The site on this bacterial CoA pyrophosphatase mixes arginines, exposed backbone and nonpolar surfaces. A minibinder has to cover the greasy parts without burying charges or polar groups that lack a partner. Every structure and binding outcome here came from prediction, and none was measured.

Target: MSDSVATSEEIAQSTLTEAAVLVPVFRDPAGVLRVILVLRGPGGPHGGQIGLPGGRRESSDPDSRAAALREAQEEIGLDPDSVDVLAELDSVETASTGFRIIPFLARVNRLPSNWILQESELAEIYEEAIDDLLLSDRRSIETWQLPHWSGPREIPFVWLRGHKLWGATYRILDSVLPRVLAGEWAF

Starting binder, 63 residues: GPDLYELDVNDPPLVAEIAAARKLPPEEQREEMRKIWHEVFAGMRELGLVDMSDEQIEAVVTQ

The predicted pose of the binder on its target:
Amino acid sequence: MSDSVATSEEIAQSTLTEAAVLVPVFRDPAGVLRVILVLRGPGGPHGGQIGLPGGRRESSDPDSRAAALREAQEEIGLDPDSVDVLAELDSVETASTGFRIIPFLARVNRLPSNWILQESELAEIYEEAIDDLLLSDRRSIETWQLPHWSGPREIPFVWLRGHKLWGATYRILDSVLPRVLAGEWAF
Amino acid sequence: GPDLYELDVNDPPLVAEIAAARKLPPEEQREEMRKIWHEVFAGMRELGLVDMSDEQIEAVVTQ
């Protein structure tokens, strides 16, 4: 962070807009590890993508960690004082939209009595069992062809409540959730 | 505004078209970006990834 001269690759990456997301994990009263996910809401209750609480880093955020906590508070009412950030995870780039996403694994020590949904951004909030997200019958690969792609691509995803969890959120969760289950951090 | 940071549709031709559009004058850039993203969202709708009308797509891409 306070490191010296940036490499050419680091300089190229600095032109991307920073975004930060929280991977909020807790153990429910039955002892089940759960992750908090959101359904993004443009186009109504069935139209969005599954994501993590988060958003663009703003000039008022002292760092990306602060941005992730601020966005989680704004979007789902998660109190930053109830959260311990356990790790900064490897970033994921969405170059077509010009973003570099920095995920932060967090332990939620106390859930709010009720989620405070930011309805302009979100349709729903989920508390999903991490074991369920890793089940083989919930995971699949499809061939997709989108406009402006060079050709068809095989896209892995997780079925979740009638929605496909794919893309950047999939890459983040697929990387970290097995490590959470393996006990790399305490929850 | 709508944050598209979670939209992971990267592919070299799409990225290249977006980069080229960003070099256009502001009004042309806005129009070219709107066209590109409208087509991408319409494709996503065809795949069942979003449930958006044409009007809802326009609202997102013109924000």

The starting design laid an N-terminal loop across the site, with its helices alongside. All changes were made in the binder, each time on the best design so far.

## Variant 1

I36E+L49I ranked far worse than the start, with no reliable pose. In helix 2, I36 had rested on target H148, while loop residue L49 had touched target W144 and W166. Added charge or altered branching could have spoiled these nonpolar contacts.

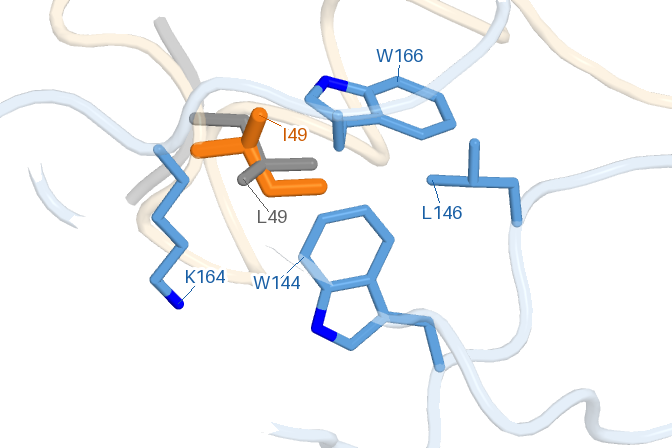
L49I near target W144 and W166, with the old side chain gray, the new one orange and target residues blue. In every panel, a dashed line is a polar contact in that particular model; the text goes by what most predictions agree on, which may be fewer bonds.

## Variant 2

V9I+D51Y was predicted to weaken binding. I9 extended the loop's packing from target L146 to W149 and W166, and Y51 reached target G47, G48 and H163. However, binder D8 lost its packing on target T94 and its hydrogen bond to the A168 backbone, which may have outweighed the gains.

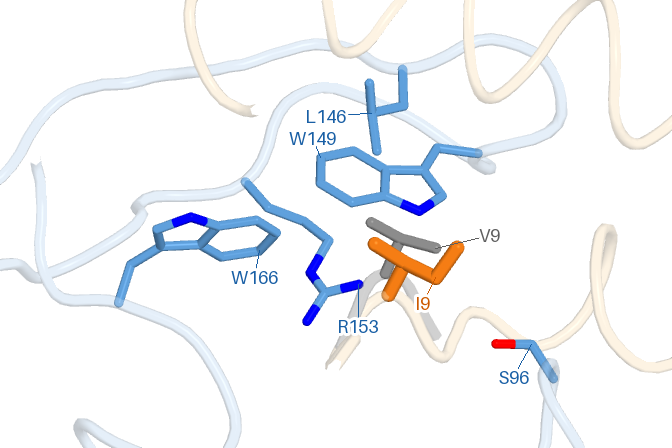
V9I beside target L146, W149 and W166.

## Variant 3

E6K+L7V ranked lower and could not be placed with confidence. E6 had formed a salt bridge with target R40, and L7 had packed on target T97. A lysine facing that arginine would probably be repelled, though the shorter valine may also have mattered.

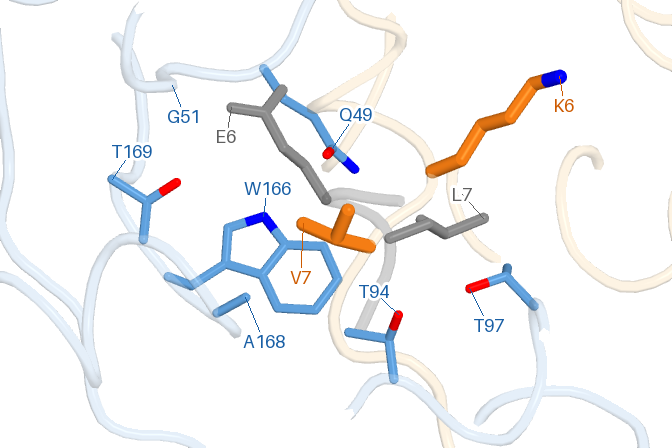
E6K+L7V laid onto the earlier pose, near target Q49, T97 and W166.

## Variant 4

E6K+D8S scored far below the start, again without a trustworthy pose. D8 had paired with target R171 and hydrogen-bonded to the A168 backbone. The binder's loop thus gave up its acidic partners for both R40 and R171, a plausible cause of the drop.

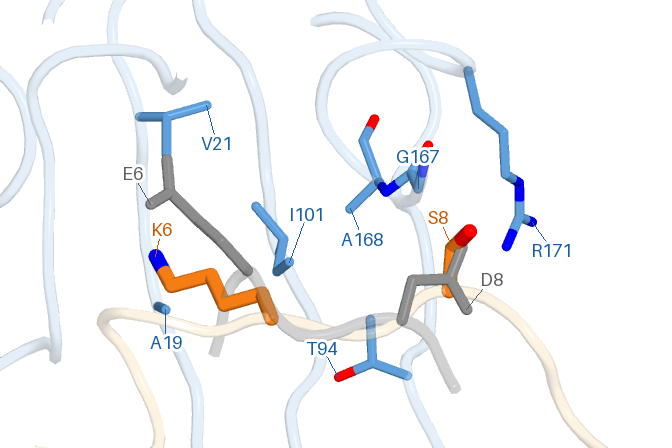
E6K+D8S near target T94, A168 and R171.

## Variant 5

With D8G+D11G, the modelled interaction got much weaker and the pose was uncertain. D11 had bridged to target R153 and hydrogen-bonded to S150. Glycines could replace neither these side-chain interactions nor those of D8, and they probably loosened the loop too.

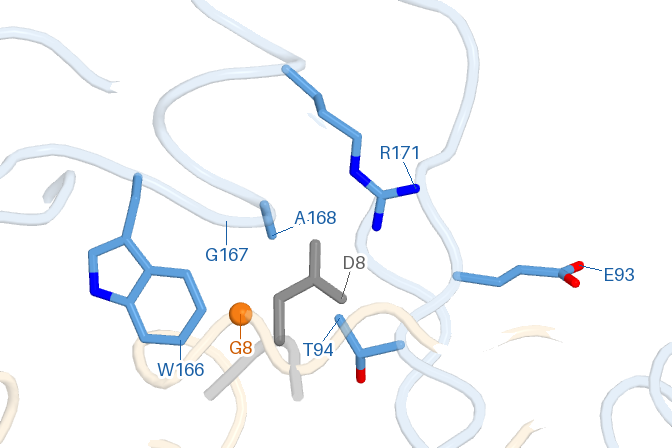
D8G near target T94, A168 and R171.

## Variant 6

V9L+E39D ranked higher and became the best design so far. L9 traded valine's contacts with target L146 and W149 for packing on W166 and a backbone hydrogen bond to S96. In helix 2, D39 kept glutamate's contacts with target P147 and H148. Leucine may have seated the loop better, but neither change was tested alone.

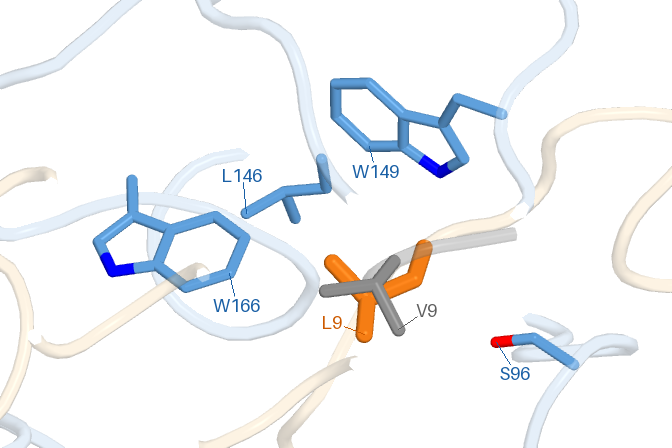
V9L among target S96, L146, W149 and W166.

## Variant 7

I36N+V50A ranked far lower, and no dependable pose emerged. V50 had only grazed target G47, whereas I36 had packed on target H148. As in variant 1, a polar residue at 36 accompanied a large drop, suggesting that the position needed a nonpolar side chain, perhaps also for the binder's own fold.

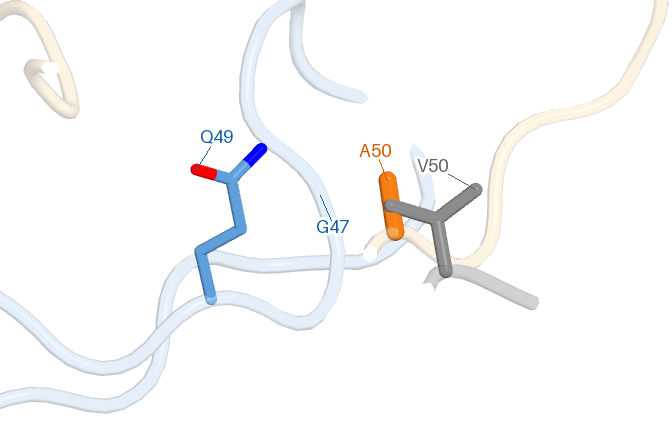
V50A near target G47 and Q49.

## Variant 8

D8E+P13A strengthened the modelled interaction, and both changes were carried forward. E8 kept the salt bridge to target R171 and regained the T94 packing and A168 backbone hydrogen bond that D8 by then lacked. Its extra methylene plausibly let it reach these partners together. In helix 1, A13 touched target S150 as proline had.

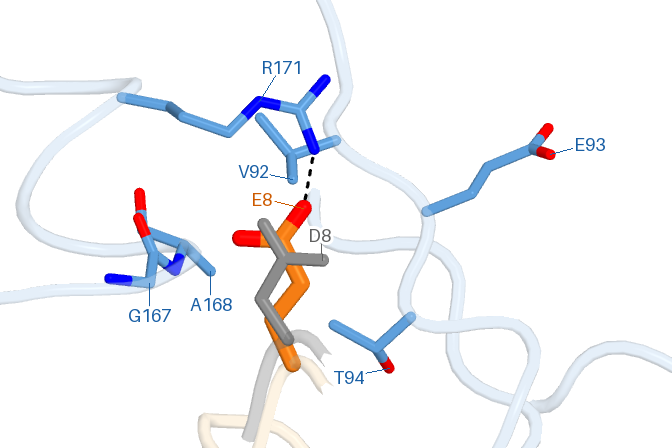
D8E beside target T94, A168 and R171.

## Variant 9

Y5W+I18V scored above the best design so far and replaced it. W5 occupied tyrosine's pocket, lined by target A19, V21, G54, G55, F99 and I101, and also packed on H46. Tyrosine's hydrogen bonds, including one to target R40, disappeared, so filling this largely nonpolar pocket may have mattered more. V18 drew back from target S96. Elsewhere, binder L9 gained target L146 and W149, and binder R22 bonded to the T97 backbone.

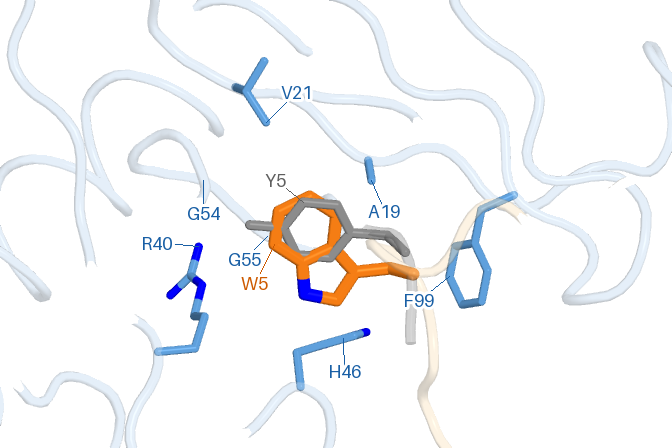
Y5W among target A19, V21, H46 and F99.

## Variant 10

E6S+V18Q weakened the modelled interaction. S6 hydrogen-bonded to target H46, and Q18 to the backbone of target S96, but the salt bridge to R40 was gone. Neutral hydrogen bonds apparently did not make up for the charge pair.

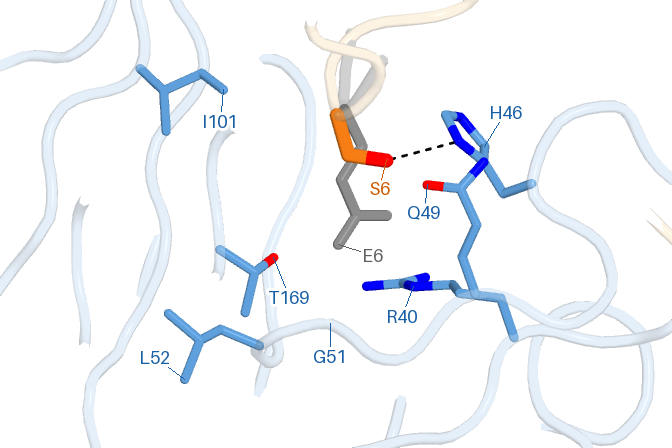
E6S near target R40 and H46.

## Variant 11

L7W+M52F ranked worse. W7 kept leucine's contact with target W166 and added Q49, while F52 packed on target P42 and G47, where methionine had made little contact. Binder E6 lost its packing on target H46, and L9 on L146, so the larger rings may have disturbed the loop.

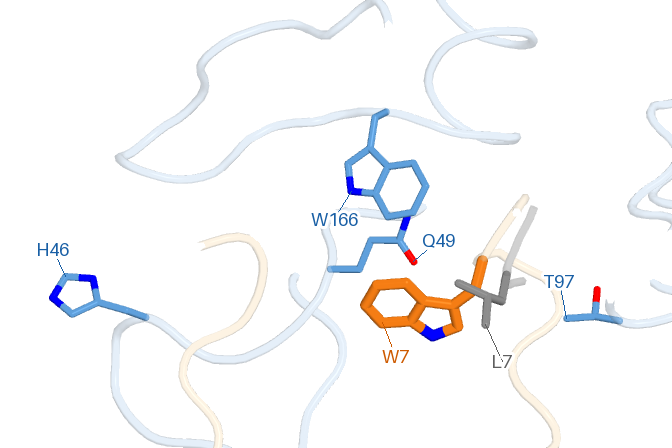
L7W near target Q49 and W166.

## Variant 12

D3W+D51K scored below the best design so far. D3 had formed a salt bridge with target R56, but W3 found no lasting partner. K51, like the aspartate before it, only brushed target G47. The missing charge pair was the likelier cost.

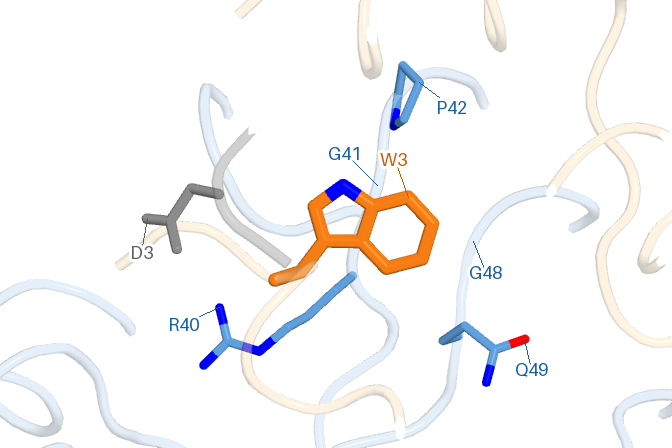
D3W near target R40 and P42, with the old binder laid onto the new pose.

## Variant 13

D11Q+Q56T was predicted to weaken binding greatly. Q11 preserved the hydrogen bonds to target S150 but lost the salt bridge to R153. In helix 3, T56 touched target G43 and gave up glutamine's hydrogen bond to the P42 backbone. Charge at 11 may have been important, though either loss could have contributed.

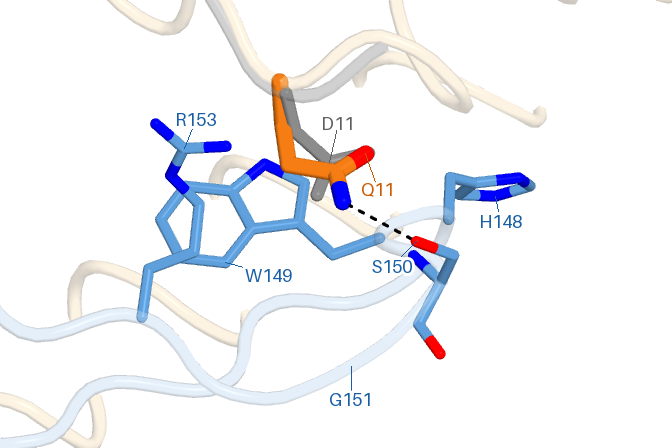
D11Q beside target W149, S150 and R153.

## Variant 14

For D3M+Q56W, the ranking was far worse and the pose shifted. M3 held no stable contact in place of the bridge to target R56, and binder W56 replaced the P42 hydrogen bond with packing on target G41 and P42. Binder L4 left target T97 and W5 lost A19, suggesting that the bulky ring, the missing acid or both had displaced the loop.

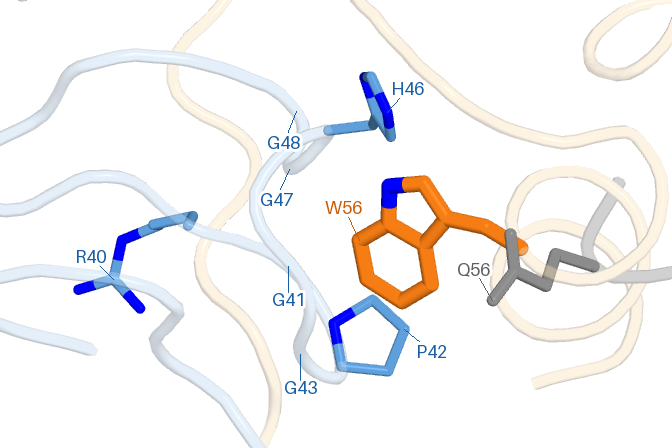
Q56W near target G41, P42 and G43.

## Variant 15

N10H+F41H ranked lower. H10 kept the hydrogen bond to the backbone of target E93, but only packed on A95, to which asparagine had also bonded. It gained a backbone bond to target R153, and H41 in helix 2 bonded to the backbone of target P45. These contacts did not clearly explain the decline.

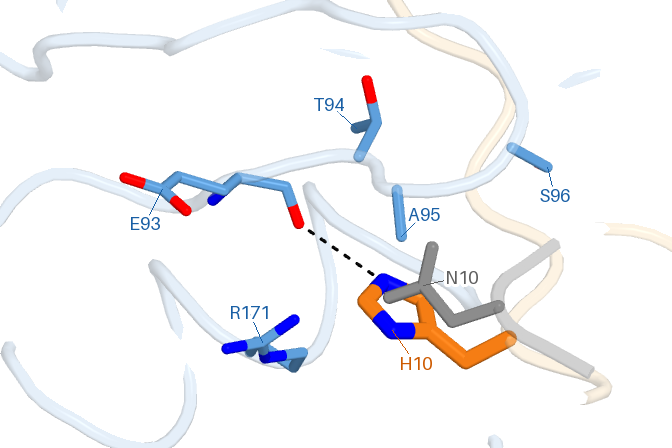
N10H near target E93 and A95.

## Variant 16

E6I+E17A was predicted to weaken binding. I6 packed against target R40 and H46 but could not pair with the arginine's charge. A17, in helix 1, lost glutamate's hydrogen bond and packing with target H148. Both changes removed a polar interaction, so the cost could not be assigned to either.

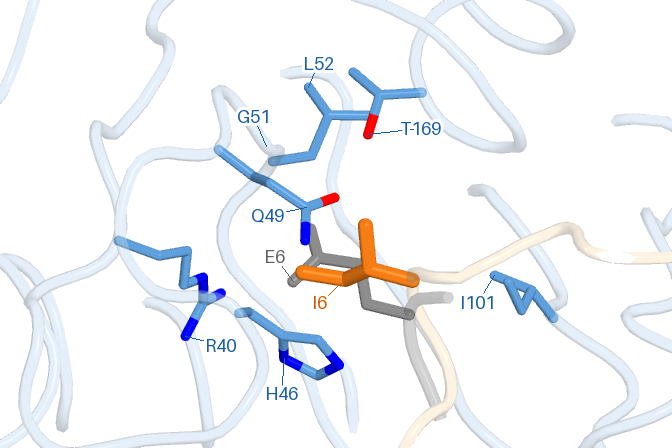
E6I near target R40 and H46.

## The final design

Variant 9 was the best overall, carrying Y5W+D8E+V9L+P13A+I18V+E39D. It ranked far better than the start, and its interface was predicted with confidence.

Final binder: GPDLWELELNDPALVAEVAAARKLPPEEQREEMRKIWHDVFAGMRELGLVDMSDEQIEAVVTQ

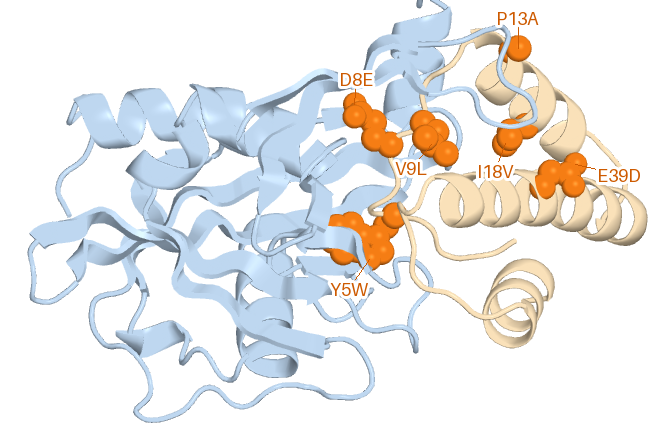
The final complex, with the target pale blue, the binder pale orange and side chains that differ from the start as orange spheres.

## What the target wanted

The predictions favored an acidic binder loop, with D3, E6, E8 and D11 facing target R56, R40, R171 and R153, respectively. They favored a large aromatic at 5 for the pocket around target V21 and F99, and leucine at 9 against L146, W149 and W166. The best design also kept N10 and Q56 bonded to target backbone, I36 on target H148, and E17 and D39 hydrogen-bonded to that histidine.

The predictions argued against neutralizing or reversing the loop's acids, making position 36 polar, or adding rings at 7, 51, 52 and 56 merely to gain contact. Because changes came in pairs, these preferences remained inferences. Every predicted gain came from conservative changes that kept the loop's salt bridges.